User: What is the target?

Expert: It is a DM13 domain-containing protein from Endopterygota, the insects with complete metamorphosis, and the sequence may cover just one domain. The binder is a nanobody of 112 residues.

User: Here is the target: MPVMQAAYFYVGTSKSPHIGTGSGAVKLRDERGSAAPLRRYRGEGVALALPEGTGLKDIRWLSVWCEEFAVNFGDVRIPPNVEHPRPVRVGALRGVHGVRSDPVVLVDSQTLLVPNFSYDGEAPGQFR

And here is the starting nanobody: EVQLVESGGGLVQAGGSLRLSCVASGINISTDIMAWYRQPPGNERDWVATIVRGVTAYADSVKGRFTVSRDNAKNTLYLQMNSLEPEDTATYYCWDQKNKIWGQGTLVTVSS

Folding the sequences together gives this model.
């Protein structure tokens, strides 16, 4: 395989998911605290913590992002006015490469629950 | 000392029911993200259910059959398992994400 796909969880503050200038993008550690590329997921409950200094009140999106090809594998948009002390349900992840979930829950100011998260873990080695 | 202790496992016939308990000590789990996982013999540990406050989520394989709940007064997490199938045979573990603590597990065997 001439190309390795490295996909990660990202959040950001721009209107649409990207990791370039102005995105406010922050790479997240996975549910095990690892910074490694995402493994395969087969309908798993994944809870993600934002790093210190980043709060859900500022975040506009969550994405499974492939760095190698700068491709959004799937995302969900986060409403801008979430200030509730109770958990808030938002939309589900939707995308390609098997990326999907049930509706994401904003658990607190720095924690996301991504229920039934799936990702095929296979980066096609190419984009045509 | 911080502990999670599961109980309620055992041998049950297919179609039967069991309720698992996970008692927490040394920590208060009332607002934590809590989960059940299971490890079938010879396999990896699979996610089963998560509860955070009043929100629950389930793996597709157990939806409609299993219910996770919590009794904050008893600092205890529950998993009600109905319509059990042989494929549900596994060691079931309780997980507290905030503290990154697993219980020691309780074995459930579902006979056909």

Which site are we considering?

Expert: It includes the target's strand residues Arg42 to Glu44, Ala47, Val105, Val107, Asp108 and Leu113, and its loop residues Glu31, Arg32, Gly45, Pro87, Asp102, Pro115 and Asn116. Numbering runs sequentially along each chain, not by an antibody scheme. Every structure and outcome here is computed, and none is measured. The starting nanobody has no reliably predicted position on the target.

User: If the binder's CDR3 were changed from glutamine 97 to glycine, would binding suffer?

Expert: No, it is predicted to hold steady, and the starting design stays the best so far. The change removes a polar side chain, but neither version docks reliably, so the tie says little about what this position can offer.

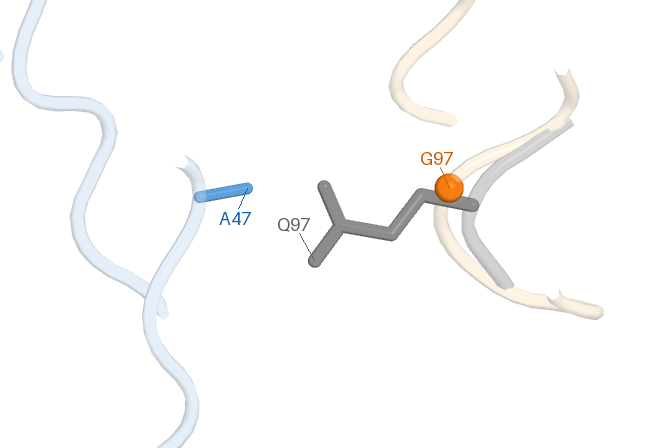
Glutamine 97 to glycine near the target's Ala47, with the old side chain gray, the new residue orange and target residues blue. Here and below, any dashes link polar atoms that lie close in one sampled model; the discussion ignores those that don't recur across predictions.

User: Does the candidate with alanine 59 to leucine, in CDR2, hold the target more tightly?

Expert: Seemingly not; its predicted grip loosens, so alanine stays. Leucine is larger and greasier, but with both placements uncertain, no contact explains the loss.

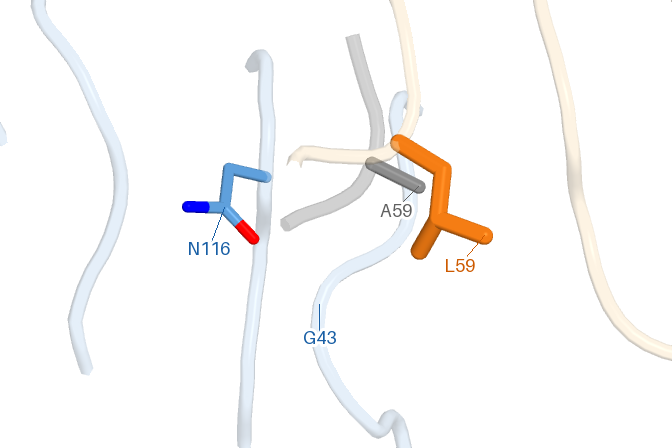
Alanine 59 to leucine, with the target's Gly43 and Asn116.

User: Does valine 52 to isoleucine, also in CDR2, do anything to binding at all?

Expert: Yes, it weakens predicted binding and is dropped. Isoleucine adds just one carbon to a branched hydrophobic side chain. Neither design has a dependable interface to show why that matters.

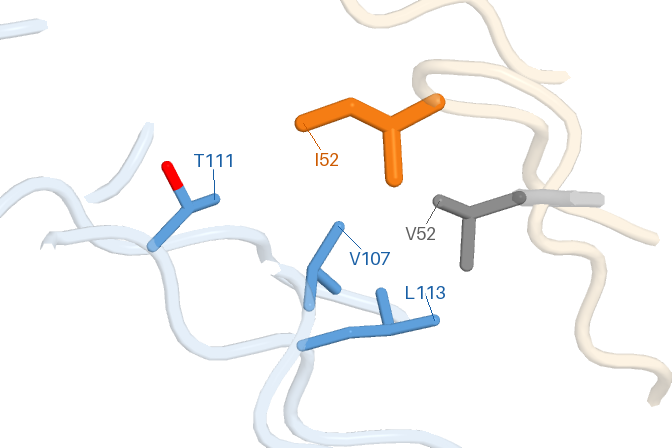
Valine 52 to isoleucine, with the target's Val107, Thr111 and Leu113.

User: True or false: threonine 50 to isoleucine, in CDR2, would outperform the best design so far.

Expert: False, it is predicted to underperform the starting design. The side chain loses its hydroxyl and gains bulk, and the binder's placement remains unresolved.

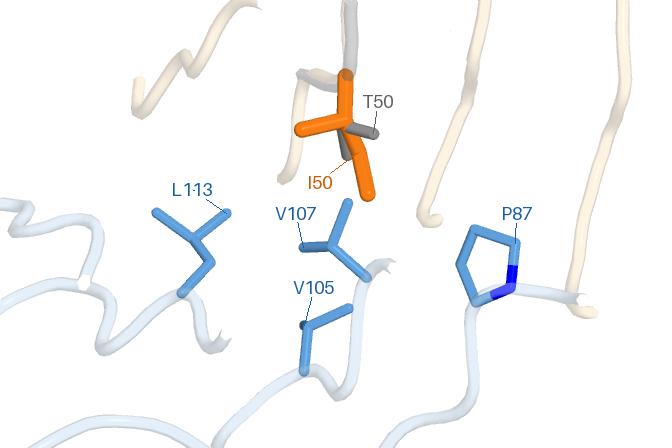
Threonine 50 to isoleucine, with the old binder overlaid on the new pose, near the target's Pro87, Val105, Val107 and Leu113.

User: If we changed alanine 57 to leucine in CDR2, would binding suffer?

Expert: Yes, it is expected to suffer, so alanine remains. Extra hydrophobic surface generally helps only where it fits against a partner, and no trustworthy fit emerges here.

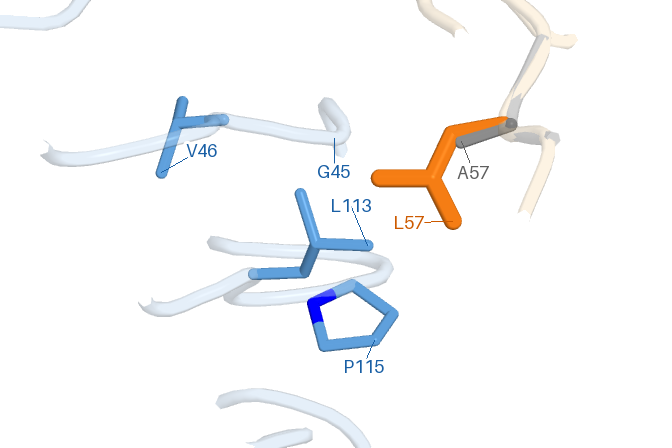
Alanine 57 to leucine, with the old binder overlaid on the new pose, near the target's Gly45, Val46, Leu113 and Pro115.

User: Does tyrosine 58 to asparagine, next door, give a tighter hold?

Expert: Seemingly not; the modelled hold loosens, and the change is discarded. A small polar amide replaces an aromatic ring, with no credible contacts on either side to compare.

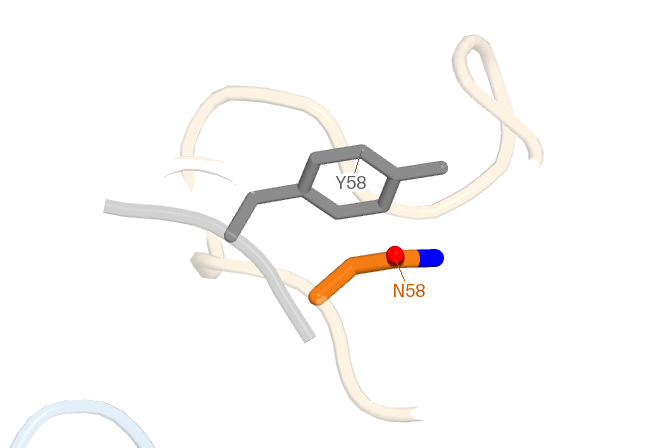
Tyrosine 58 to asparagine, with no target residue close enough to draw.

User: Does arginine 53 to glutamine, in CDR2, affect binding at all?

Expert: Yes, it weakens binding in the prediction, so arginine stays. Losing the positive charge could be responsible, although the uncertain docking identifies no partner for it.

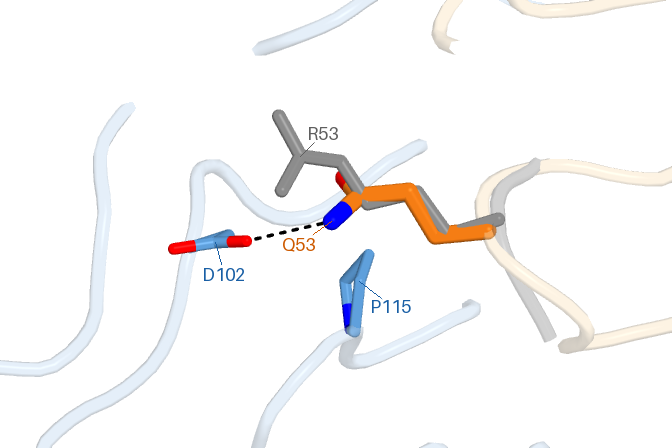
Arginine 53 to glutamine, with the old binder overlaid on the new pose, near the target's Asp102 and Pro115.

User: True or false: valine 52 to tyrosine would beat the best design so far.

Expert: False, it is computed to do worse and is set aside. The binder still has no settled position. Since isoleucine also loses, this spot may prefer a compact side chain.

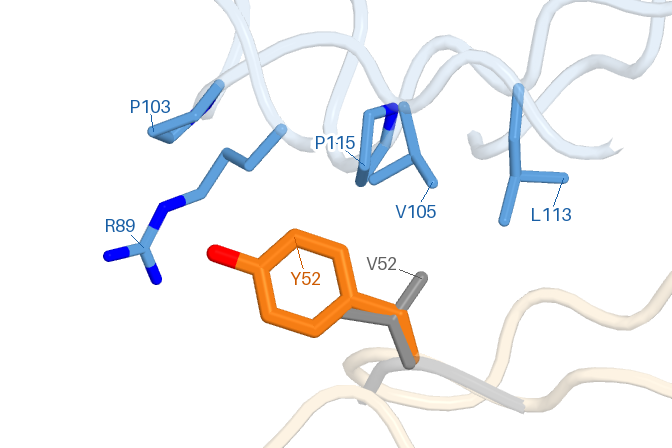
Valine 52 to tyrosine, with the old binder overlaid on the new pose, near the target's Arg89, Pro103, Val105, Leu113 and Pro115.

User: Would binding suffer with threonine 50 to arginine?

Expert: Yes, predicted binding suffers, and threonine is kept. There is no reliable interface to inspect. Both a hydrophobic and a charged replacement fare worse, so their greater size is a possible common cause.

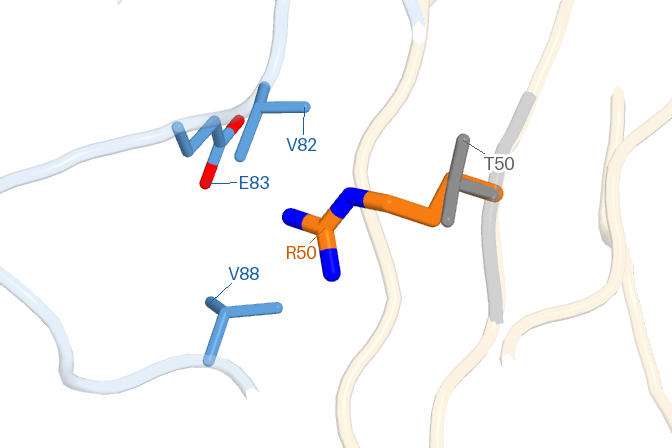
Threonine 50 to arginine, with the old binder overlaid on the new pose, near the target's Val82, Glu83 and Val88.

User: Does the candidate with isoleucine 33 to aspartate, in CDR1, grip more tightly?

Expert: Seemingly not; its predicted grip stays similar, and we keep the starting design. Trading a hydrocarbon for a negative charge is drastic, but a tie between two uncertainly docked designs hardly shows that a formed interface would tolerate it.

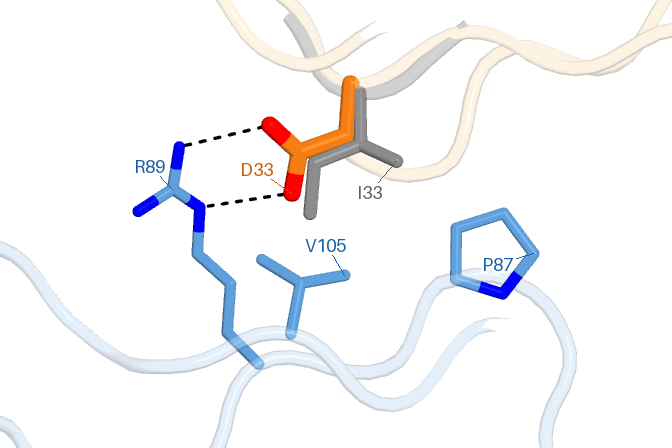
Isoleucine 33 to aspartate, with the old binder overlaid on the new pose, near the target's Pro87, Arg89 and Val105.

User: Does alanine 57 to tryptophan make any difference?

Expert: Yes, it weakens modelled binding and is not kept. Together with the leucine result, this suggests little room at position 57, though neither candidate docks well enough to demonstrate a clash.

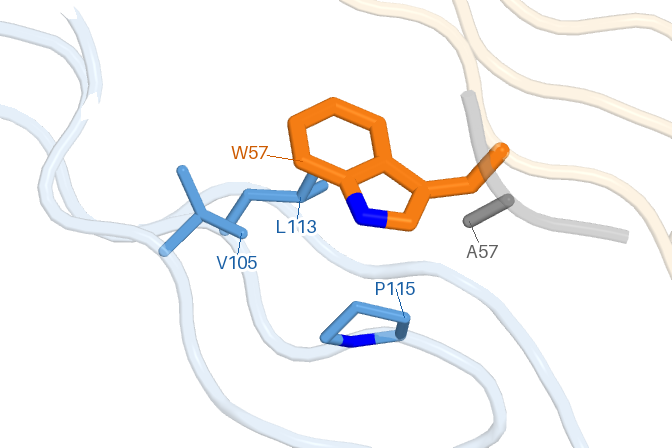
Alanine 57 to tryptophan, with the target's Val105, Leu113 and Pro115.

User: True or false: arginine 53 to serine would outperform the best design so far.

Expert: False, it is expected to fall short, so arginine stays. Placement is again unclear. Serine and glutamine are both shorter and neutral, which hints that arginine's reach or charge is useful.

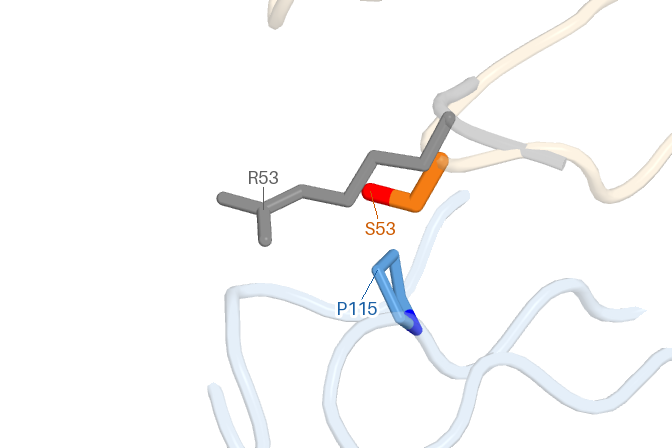
Arginine 53 to serine, with the old binder overlaid on the new pose, near the target's Pro115.

User: If we changed glycine 54 to glutamate in CDR2, would binding suffer?

Expert: No, predicted binding actually improves greatly, and this becomes the best design so far. The binder goes from an uncertain placement to a well-defined one, with its Glu54 resting against the target's Pro87. Glutamate's methylene groups can lie along a proline ring, and replacing flexible glycine may also steady the loop. Both explanations are inferences, and no salt bridge appears for the new charge.

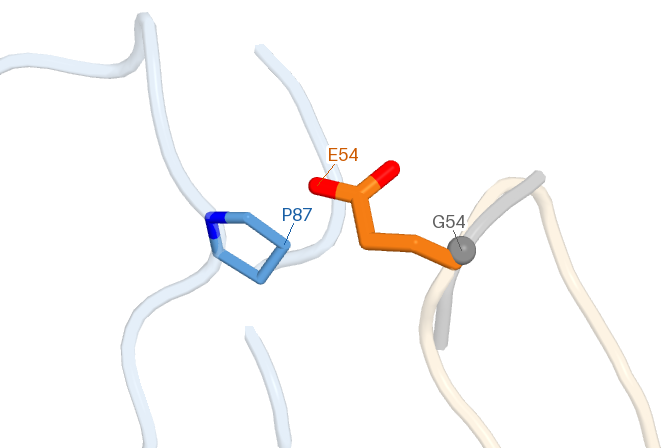
Glycine 54 to glutamate, with the old binder overlaid on the new pose, beside the target's Pro87.

User: With Glu54 in place, does tyrosine 58 to leucine tighten the hold?

Expert: Seemingly not; the predicted hold stays similar, so tyrosine remains. Either residue makes a backbone hydrogen bond to the target's Asn116. Elsewhere, the binder's Thr50 gains contact with the target's Leu113, while the binder's Asp60 loses its hydrogen bond to Asn116. Those effects may roughly cancel.

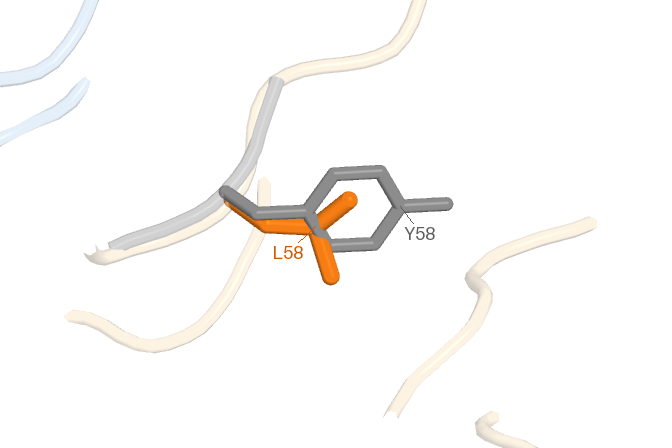
Tyrosine 58 to leucine, with no target residue near enough to draw.

User: Does tyrosine 58 to phenylalanine do anything to binding?

Expert: Yes, it strengthens predicted binding and is carried forward alongside Glu54. Removing the hydroxyl leaves a ring that only grazes the target's Asp102, and the backbone hydrogen bond to the target's Asn116 disappears. These contacts don't explain the gain.

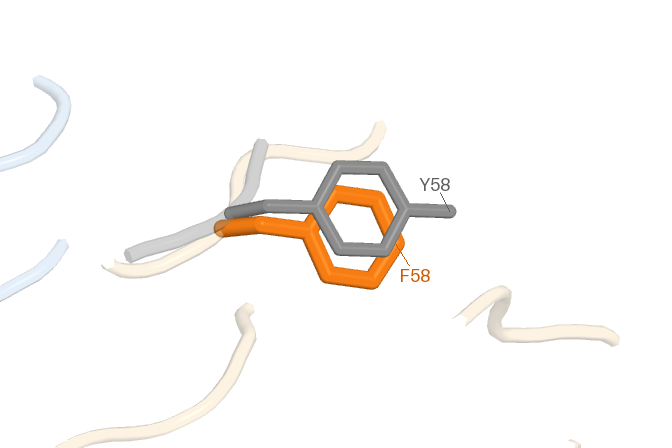
Tyrosine 58 to phenylalanine, with no target residue within drawing range.

User: True or false: isoleucine 33 to valine would outperform this best design so far.

Expert: False, the two are predicted to tie, and isoleucine stays. Both side chains sit against the target's Ala47, so the shorter one apparently suffices to cover that small hydrophobic residue.

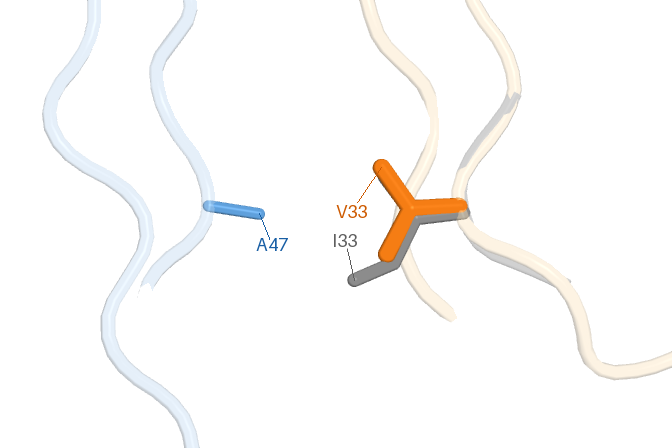
Isoleucine 33 to valine, beside the target's Ala47.

User: If we changed glutamine 97 to tyrosine, would binding suffer?

Expert: Yes, it is predicted to suffer greatly, so glutamine is retained. The binder's Gln97 hydrogen bonds to the target's backbone at Glu31 and Ala47 and leans on Glu31. Tyrosine instead bonds to the backbone of the target's Gly45 and presses against Ala47, and the binder shifts.

The binder's Ile33 moves from the target's Ala47 to Val107, and its Arg53 gains contact with the target's Pro87 and a hydrogen bond to the Pro85 backbone. Meanwhile, the binder's Tyr37 loses a hydrogen bond to the target's Glu44, and the binder's own Glu44 loses a salt bridge to the target's Arg42. The bulky ring probably cannot fit where the slim amide does. The earlier tie with glycine comes from a design without a defined interface, so it doesn't test these bonds.

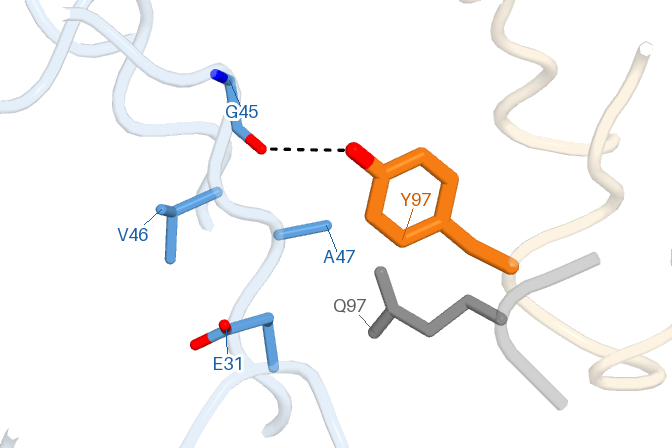
Glutamine 97 to tyrosine, with the target's Glu31, Gly45, Val46 and Ala47.

User: Does valine 55 to leucine, in CDR2, give a tighter grip?

Expert: Seemingly not; the predicted grip loosens sharply, and valine stays. The binder's Val55 nestles among the target's Pro87, Val105 and Val107, whereas with leucine the binder no longer docks reliably. Both are hydrophobic, so shape is the likely issue: leucine is longer and branches farther from the backbone.

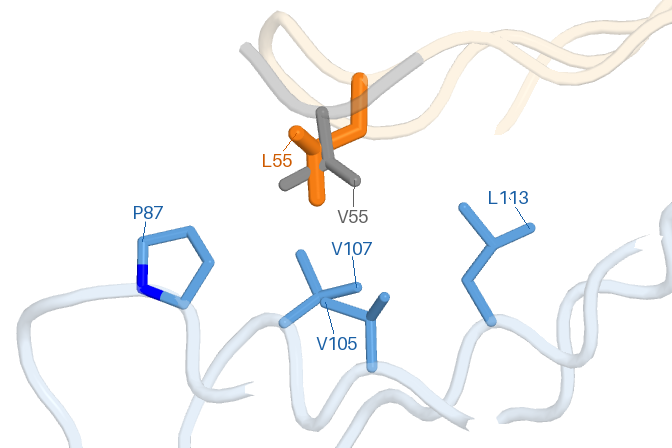
Valine 55 to leucine, with the target's Pro87, Val105, Val107 and Leu113.

User: Does lysine 100 to leucine, in CDR3, affect binding at all?

Expert: Yes, it strengthens computed binding and becomes the best design so far. Lysine hydrogen bonds to the backbone of the target's Arg32, while leucine lies against that residue. Hydrophobic contact, plus removal of a positive charge near arginine, may outweigh the lost bond.

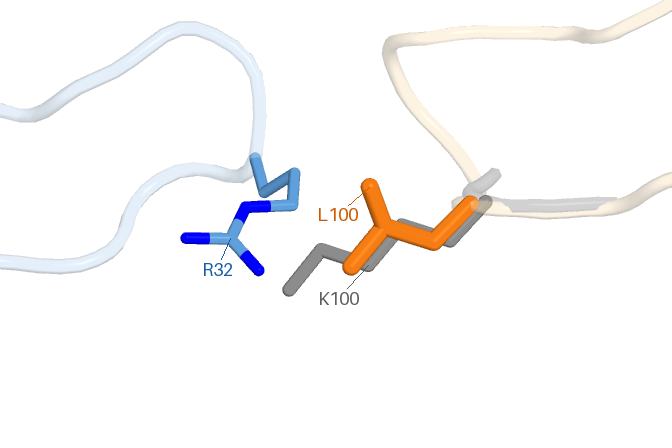
Lysine 100 to leucine, beside the target's Arg32.

User: Which design is best overall?

Expert: It combines glycine 54 to glutamate, tyrosine 58 to phenylalanine and lysine 100 to leucine. It is predicted to bind far better than the start, with a confidently modelled interface.

Its sequence is: EVQLVESGGGLVQAGGSLRLSCVASGINISTDIMAWYRQPPGNERDWVATIVREVTAFADSVKGRFTVSRDNAKNTLYLQMNSLEPEDTATYYCWDQKNLIWGQGTLVTVSS

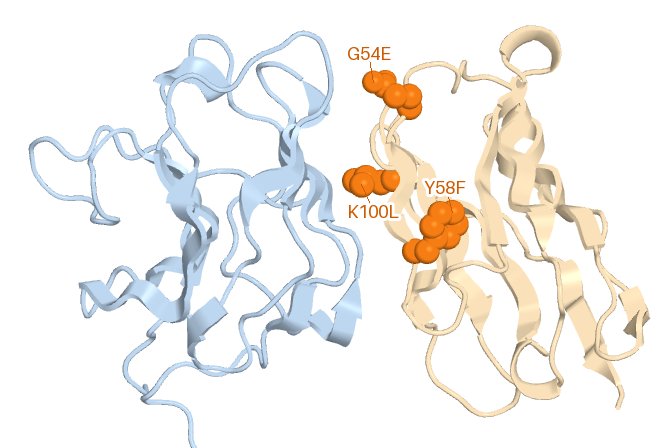
The whole final complex, with the target pale blue, the binder pale orange and the side chains that differ from the start as orange spheres.

User: What does this target want from a binder?

Expert: The predictions favor compact CDR2 side chains against its hydrophobic patch. The binder's Val55 meets the target's Pro87, Val105 and Val107, Val52 meets Val107 and Leu113, Thr50 meets Leu113, and Ala57 meets Pro115. Beside them, they favor glutamate at 54 against the target's Pro87, and arginine at 53, which touches the target's Val107 and forms a salt bridge with Asp108. Phenylalanine is preferred at 58, for unclear reasons.

In CDR3, they favor glutamine at 97 to bond with the target's backbone and leucine at 100 against its Arg32. In CDR1, isoleucine or valine at 33 covers the target's Ala47. The framework also contributes, though these positions go untested: Tyr37 bonds to the target's Glu44, Trp47 lies against its Gly43 to Gly45 and Asn116, and Lys63 pairs with its Asp102, which also has the binder's like-charged Asp60 close by.

Above all, the predictions argue against leucine at 55 and tyrosine at 97. They also discourage larger residues at 50, 52, 57 and 59, neutral replacements at 53 and asparagine at 58, though that evidence comes from designs without a dependable placement.